Student: A lone phenylalanine sits on a helix of small ribosomal subunit protein bS20 from Synechococcus sp., within the site this nanobody is modelled against.

The target sequence is: MPRIKSAIKRVKIAERNRLRNKATKAMVRALMKKVTSLSSAYAANPQPETLQEIQAAMSAAFSRIDKAAKTGVLHKNTAARRKARLSRIVQRSLAATSAS

The starting nanobody is: EVQLVESGGGLVQAGGSLRLFCAASGFTFDSYVMAWLRQAPGKRREWVADIFFFGVINYADSVKDRFTISRDNAKNTVSLQMNSLKPEDTAIYFCARLGRYGRRSSLDRVALFSYWGQGTQVTVSS

Predicted starting complex, target first:
Amino acid sequence: MPRIKSAIKRVKIAERNRLRNKATKAMVRALMKKVTSLSSAYAANPQPETLQEIQAAMSAAFSRIDKAAKTGVLHKNTAARRKARLSRIVQRSLAATSAS
Amino acid sequence: EVQLVESGGGLVQAGGSLRLFCAASGFTFDSYVMAWLRQAPGKRREWVADIFFFGVINYADSVKDRFTISRDNAKNTVSLQMNSLKPEDTAIYFCARLGRYGRRSSLDRVALFSYWGQGTQVTVSS
Repeated sequence: MPRIKSAIKRVKIAERNRLRNKATKAMVRALMKKVTSLSSAYAANPQPETLQEIQAAMSAAFSRIDKAAKTGVLHKNTAARRKARLSRIVQRSLAATSAS
Repeated sequence: EVQLVESGGGLVQAGGSLRLFCAASGFTFDSYVMAWLRQAPGKRREWVADIFFFGVINYADSVKDRFTISRDNAKNTVSLQMNSLKPEDTAIYFCARLGRYGRRSSLDRVALFSYWGQGTQVTVSS
């Protein structure tokens, strides 16, 4: 039955895409949490080596968010908002250690 | 290989302005924190300002509100606009890149910058 086999193929493709999208969103969420955690750690105890960890985590997060936007997993506006939020989190952490 | 080339230094009167430029090559520029460091005669190299590839900026207290760091990821350049210059700003200014691995020193932000150029001299006369 050609129409039944086509429906099965479409179901398999849709499930593969759903799982890939779910994994991508989970990866983005994990990287954003890592940046937030490192930023909090720096604000509480400003160790210079934590800046290198923030650099690496932010680079990974931006790369994954941009990839998610390119593949349609995230809307470009959502991707831009998440990158802006991460930037503000890092900025606030660095400003907190400068003490006015 | 990582290459950082500074330019724009010179002699300027106190209260004057100067703009430094840095051309970067040999690495993925838009993945790294870039900085300006400086070294006055007889003193250790000190951190002046840095800028993350995502636009977050930090300044040393001594230059805050007088200096402005910026970067252009499309051109692989870093700039430092220096206003209200003082004689104590006299130094060789270096463009630097944050390393992936650095020395474990809680007080030495300079040591985290593993690559720097030849520097450009800034002299501020009174």

How do they meet?

Tutor: That is target F62, touched by binder F53 and F54 in CDR2, numbering each chain sequentially rather than by an antibody scheme. CDR1 meets target Q55, and CDR3 lies near target P48, L51 and Q52. Every structure here is predicted, and the rankings are computed from those models rather than measured.

Student: What does F to N at position 54 of the binder do?

Tutor: It ranks worse, so the start remains our baseline, the best design so far. Binder F54 rests against target M58, F62, S87 and V90. Losing a ring from that mostly greasy patch may be the cost, but the variant cannot be placed reliably.

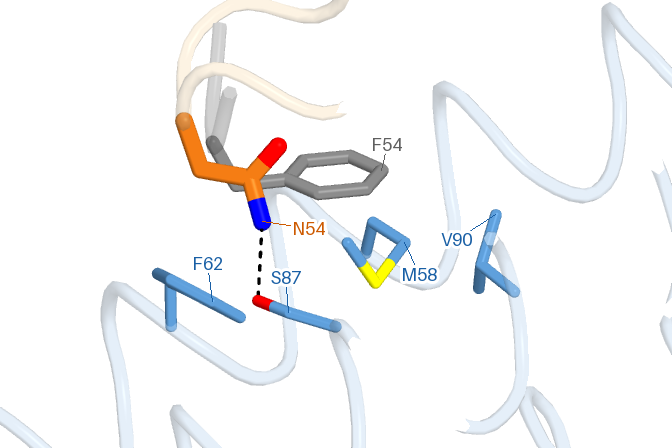
F to N at position 54, with the old side chain gray, the new one orange, and target M58, F62, S87 and V90 blue. Each close-up shows one of several predicted models, with close polar atoms joined by dashes; the description keeps to bonds found in a majority of the models.

Student: And L to W at position 112 with F to Y at position 113, in CDR3?

Tutor: Far worse, and neither is kept. Binder L112 touches target P48 and Q52, while binder F113 has no consistent partner. The new pose is too uncertain to show what either swap does.

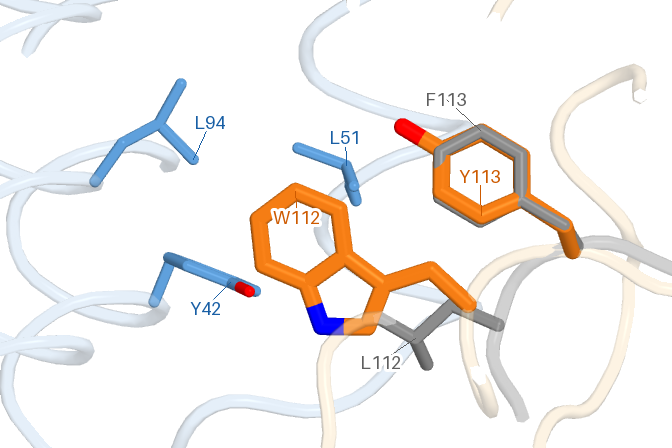
L to W at position 112 and F to Y at position 113 near target Y42, L51 and L94, with the old binder overlaid on the new pose.

Student: What about N to I at position 58 with S to N at position 105?

Tutor: This ranks slightly better and becomes the baseline. Binder residue 58 touches target L94 either way. In CDR3, N105 makes a backbone hydrogen bond to target E49, which serine only grazes. That bond or a greasier partner for the leucine could help.

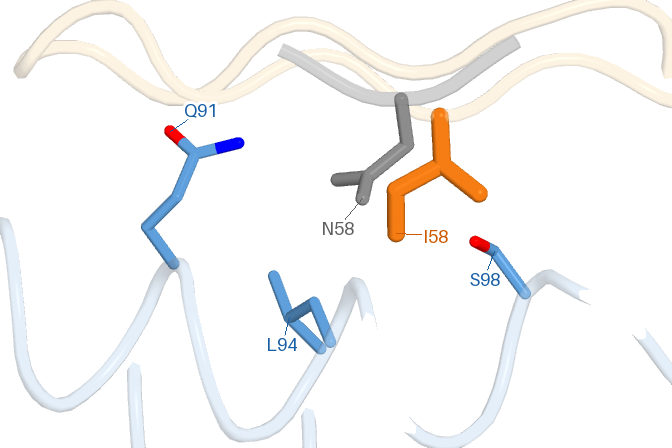
N to I at position 58, beside target Q91, L94 and S98.

Student: S to N at position 31, together with V to I at position 56?

Tutor: The pair ranks worse and is dropped. Binder S31 hydrogen-bonds to target S59, and binder V56 leans on target Q91 and L94. Both replacements are larger, but without a dependable pose, crowding is only a guess.

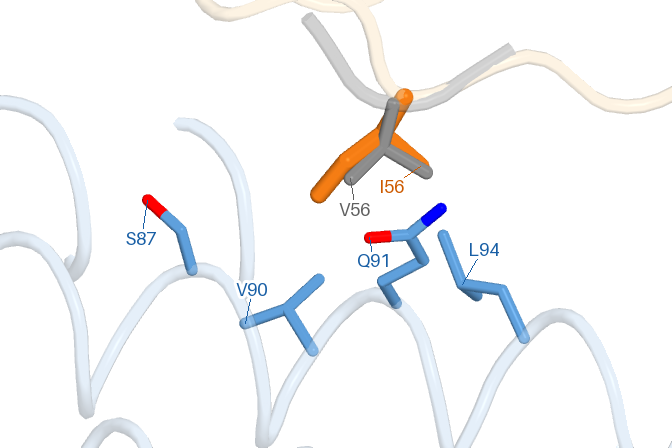
V to I at position 56, with target S87, V90, Q91 and L94.

Student: How do F to L at position 52 and I to T at position 57 fare?

Tutor: They rank worse, so the baseline stands. Binder residue 52 still touches target L94, and binder T57 gains a backbone hydrogen bond to target Q91. However, the pose shifts, separating binder V33 from target Q55 and binder F53 from target F62. Those losses may outweigh new bonds from CDR1.

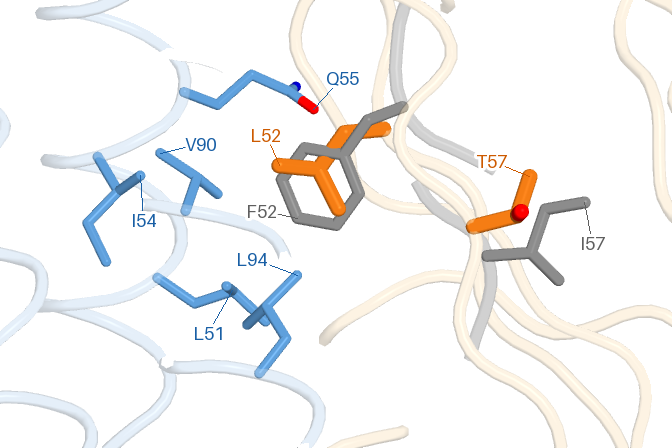
F to L at position 52 and I to T at position 57, with target L51, Q55 and L94.

Student: What about F to L at position 53 alone?

Tutor: It ranks about the same and is not adopted. Leucine meets target M58, S59 and F62 just as phenylalanine does, suggesting that a ring is dispensable here, although neighbouring contacts rearrange.

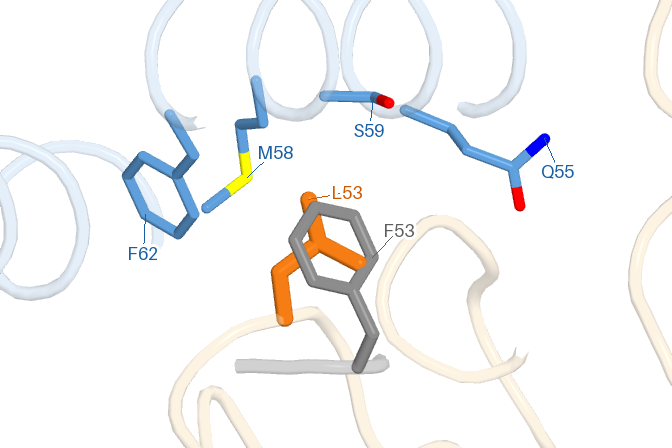
F to L at position 53, facing target Q55, M58, S59 and F62.

Student: Suppose a variant combines F to N at position 54, I to S at position 58, L to W at position 112 and F to Y at position 113?

Tutor: It ranks better, and all four enter the baseline. In a shifted pose, binder W112 spreads across target Y42, P46, Q47, P48 and L51, where aromatic and proline rings offer good surfaces for an indole. Binder N54 stays against target M58 and F62 and hydrogen-bonds to target S87. Binder S58 only brushes target L94, and binder Y113 has no lasting contact. Three of these swaps appear in earlier, lower-ranked variants, so their value seems to depend on the combination, and none earns the credit alone.

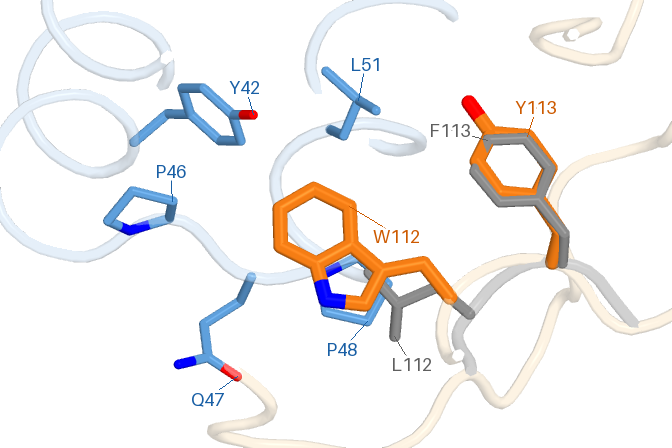
L to W at position 112 and F to Y at position 113 near target Y42, P46, Q47, P48 and L51, with the old binder overlaid on the new pose.

Student: On this baseline, what does F to L at position 52 do?

Tutor: The ranking hardly moves, and phenylalanine stays. Binder F52 now reaches target L51, I54, Q55, M58, V90 and L94, of which leucine retains only Q55. New contacts elsewhere, including binder V56 against target L94, may compensate.

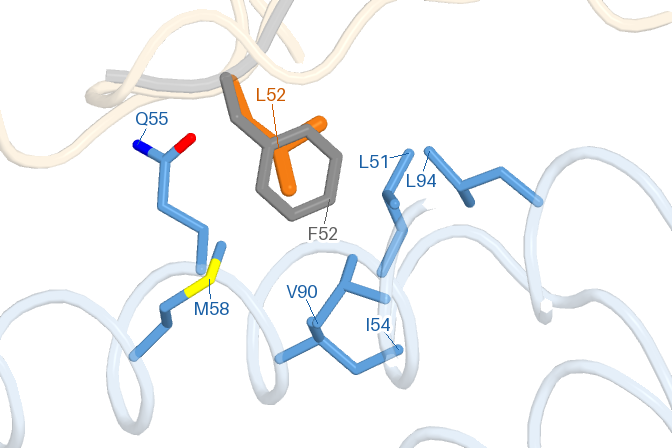
F to L at position 52, among target L51, I54, Q55, M58, V90 and L94.

Student: And F to L at position 52 plus F to I at position 53?

Tutor: That ranks worse and is set aside. Binder I53 holds on to target Q55 and S59 but lacks the ring's contacts with target M58 and F62. Since the swap at 52 is neutral alone, isoleucine's poorer reach is the likely cause.

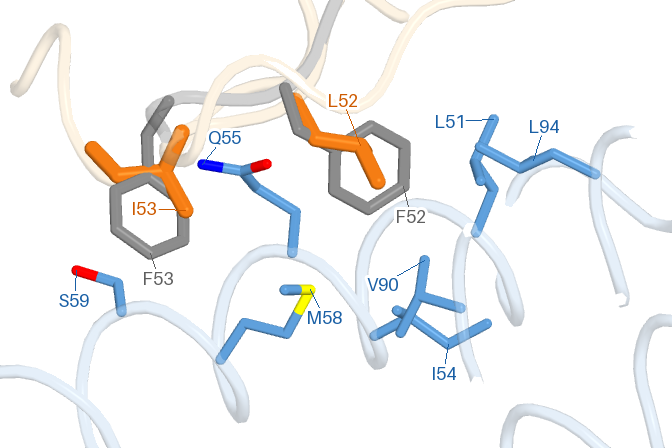
F to L at position 52 and F to I at position 53, with target Q55, M58, S59 and L94.

Student: What if F to L at position 52 comes with V to I at position 33?

Tutor: The variant ranks better, and both carry forward. Binder I33 touches target L51 and Q55, as valine does, while binder L52 keeps only target Q55. Perhaps the larger residue fills space the ring vacates, but the contacts do not explain the gain.

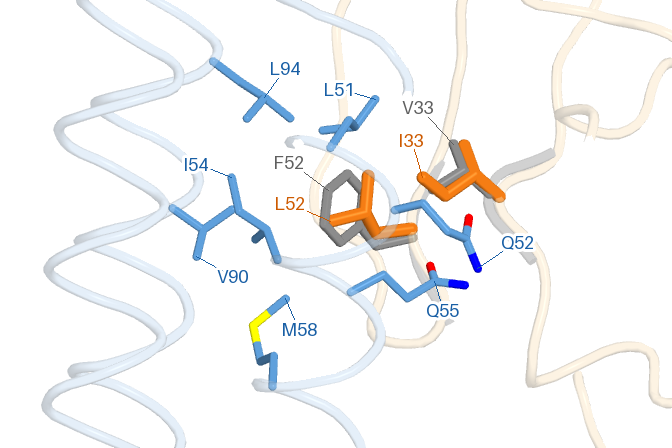
F to L at position 52 and V to I at position 33, near target L51, Q55 and M58.

Student: How about I to T at position 57 by itself?

Tutor: Slightly better, making it the new baseline. Both residues form a backbone hydrogen bond to target Q91, so the reason for this small gain is unclear.

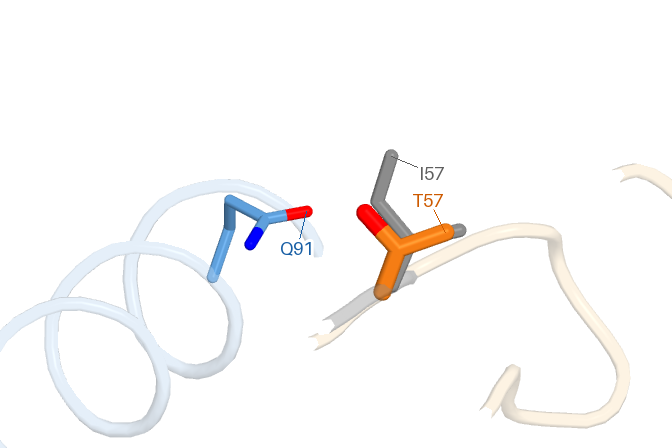
I to T at position 57, beside target Q91.

Student: Then N to M at position 54 with S to N at position 106?

Tutor: Together they rank worse, and neither stays. Binder N106 gains a hydrogen bond to target Q47, but methionine gives up the one to target S87. Binder F53 also loses target M58, S59 and F62, which methionine now touches, so the longer side chain may displace its neighbour.

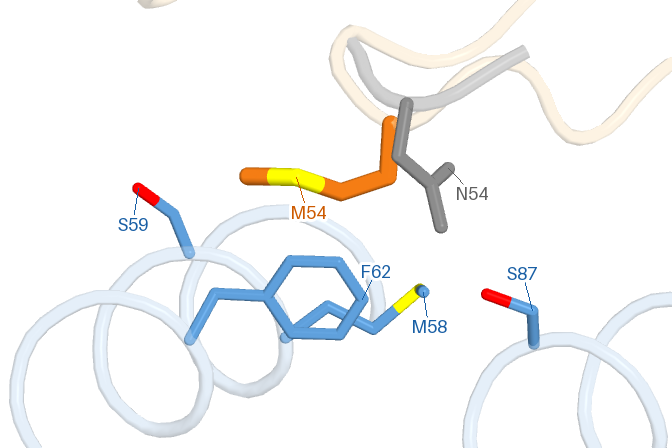
N to M at position 54, with target M58, S59, F62 and S87.

Student: Consider Y to H at position 32, N to Y at position 54, L to Y at position 98 and W to F at position 112.

Tutor: That set ranks far worse and is discarded. The pose moves, binder Y54 lacks the bond to target S87, and binder F53 no longer nestles against target Q55, M58 and S59. Binder F112 misses target P46 and Q47. Added contacts from binder Y98 to target P48 and L51 apparently cannot compensate, while binder residue 32 remains marginal. No single swap can be blamed.

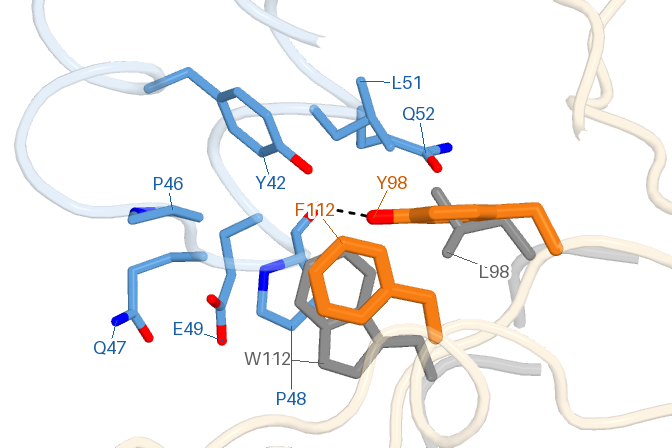
W to F at position 112 and L to Y at position 98, with target Y42, P48, L51 and Q52.

Student: What happens with V to M at position 56?

Tutor: It ranks worse, so valine remains. Both touch target S87, V90 and Q91, but with methionine, binder F53 and N54 lose target F62, and binder N54 loses target M58 too. The extra length may nudge CDR2 off that patch.

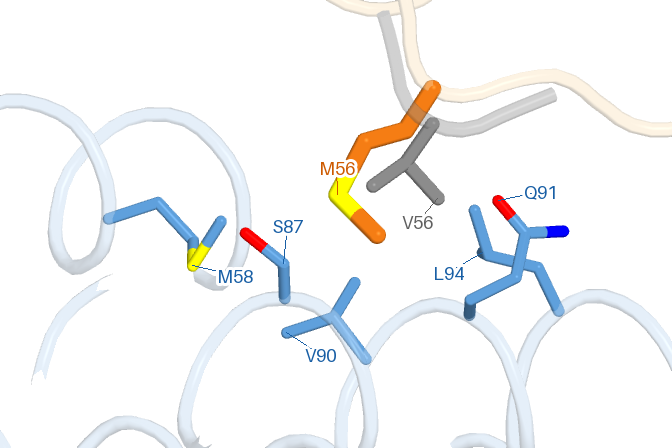
V to M at position 56, among target M58, S87, V90, Q91 and L94.

Student: And L to T at position 98 with W to F at position 112?

Tutor: Far worse, leaving the baseline unchanged. Binder T98 keeps touching target Q52 and adds a hydrogen bond to it, but binder F112 falls short of target Y42 and P46. Both swaps reduce nonpolar surface, and either could matter.

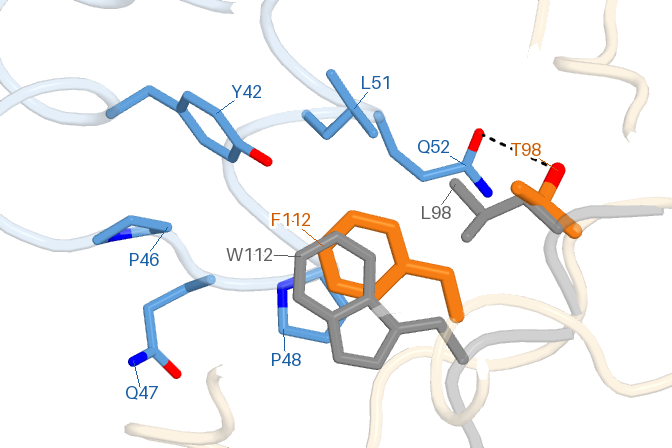
W to F at position 112 and L to T at position 98, with target Y42, P46, P48 and Q52.

Student: What about going back, I to V at position 33?

Tutor: The two rank about level, and isoleucine is retained. Either touches target L51 and Q55, which cautions against crediting isoleucine alone for the earlier gain.

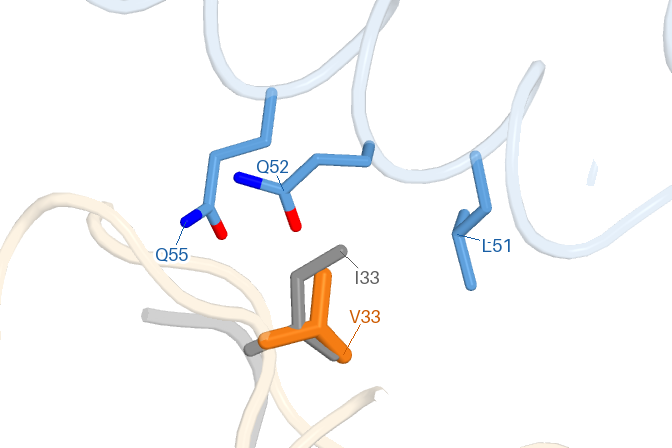
I to V at position 33, beside target L51, Q52 and Q55.

Student: How do V to N at position 56 and W to E at position 112 compare?

Tutor: They rank far worse and are rejected. No trustworthy pose emerges. Binder V56 and W112 cover surfaces including target V90, P48 and L51, which an amide and a charged carboxylate probably suit poorly.

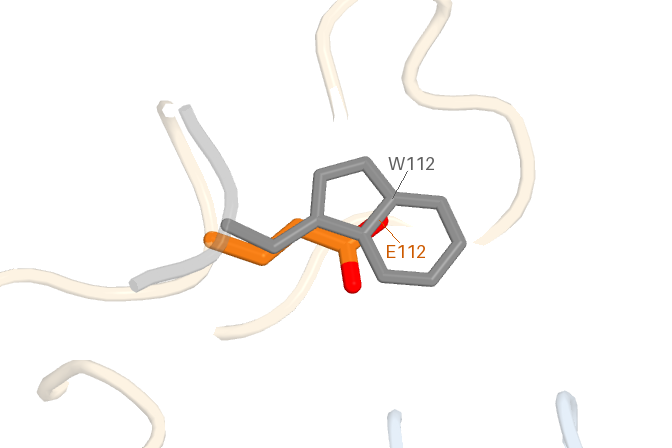
W to E at position 112, with the old binder overlaid on the new pose and no target residue near enough to draw.

Student: Y to N at position 32, with W to T at position 112?

Tutor: This variant ranks worse, so the baseline holds. Binder residue 32 only skims target Q55 either way. Of tryptophan's partners, binder T112 retains just target P48, and the salt bridge from binder R104 to target E49 disappears. Lost coverage at 112 seems the likelier cause.

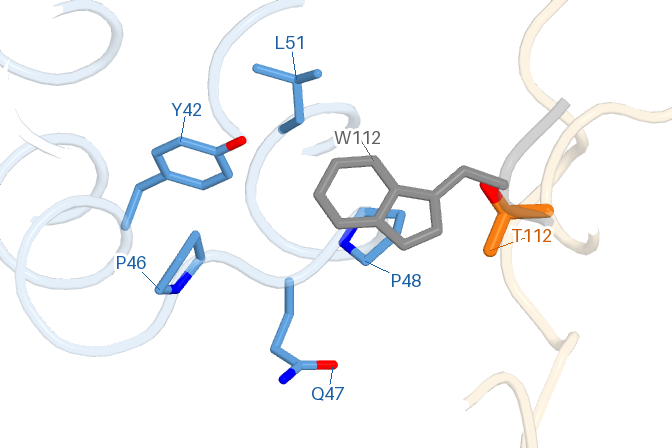
W to T at position 112, with target Y42, P46, Q47, P48 and L51.

Student: And Y to H at position 59 with L to N at position 98?

Tutor: The ranking is far worse, and neither is taken up. Binder Y59 scarcely reaches target S98, whereas binder L98 lies against target Q52. The leucine may also support CDR3, but the variant's placement is too doubtful to tell.

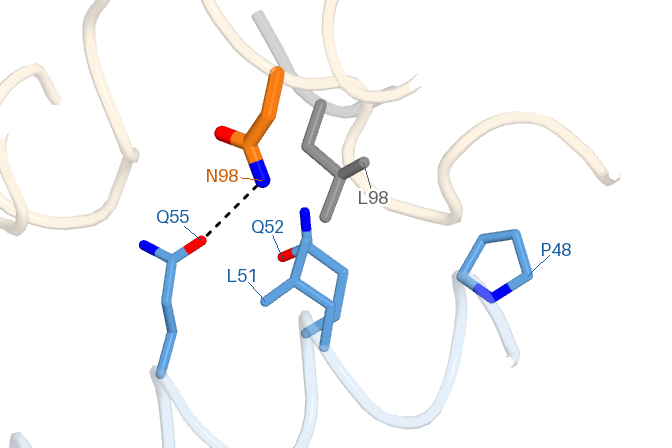
L to N at position 98, near target P48, L51, Q52 and Q55.

Student: Which design comes out best overall?

Tutor: The current baseline, which ranks far better than the start and has a confidently predicted interface. It differs by carrying I33, L52, N54, T57, S58, N105, W112 and Y113.

Its sequence is: EVQLVESGGGLVQAGGSLRLFCAASGFTFDSYIMAWLRQAPGKRREWVADILFNGVTSYADSVKDRFTISRDNAKNTVSLQMNSLKPEDTAIYFCARLGRYGRRNSLDRVAWYSYWGQGTQVTVSS

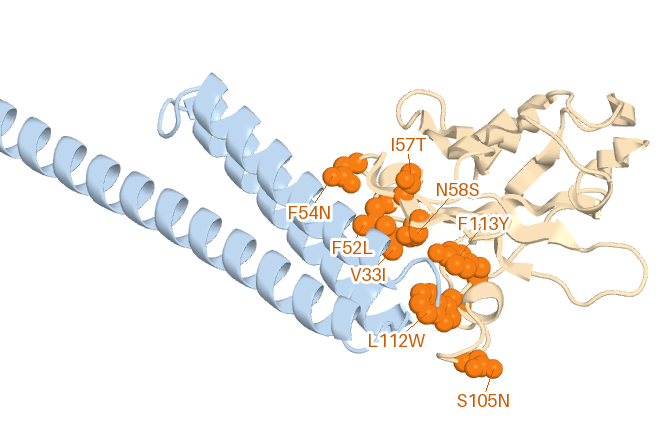
The whole final complex, with the target pale blue, the binder pale orange and side chains that differ from the start as orange spheres.

Student: So what does this target want from a binder?

Tutor: The predictions favor covering both ends of the site. At one end, they favor a broad tryptophan at binder position 112 over target Y42, P46, Q47, P48 and L51. Nearby, binder R109 hydrogen-bonds to target Y42, binder R104 pairs with target E49, and binder L98 meets target Q52.

At the other end, they favor a hydrophobic side chain at binder position 53 that reaches target M58 and F62, a compact valine at 56 against target V90 and, in this pose, asparagine at 54 bonding to target S87. Backbone hydrogen bonds engage target Q55 and Q91, while modest aliphatic residues suffice at binder positions 33 and 52.

They disfavor isoleucine at binder position 53 and, in the final pose, longer side chains at 54 or 56. Every variant replacing binder W112 or L98 also ranks lower, though always with other swaps present. Combinations deserve their own comparison, because a swap that lowers predicted binding in one setting can belong to a better design in another.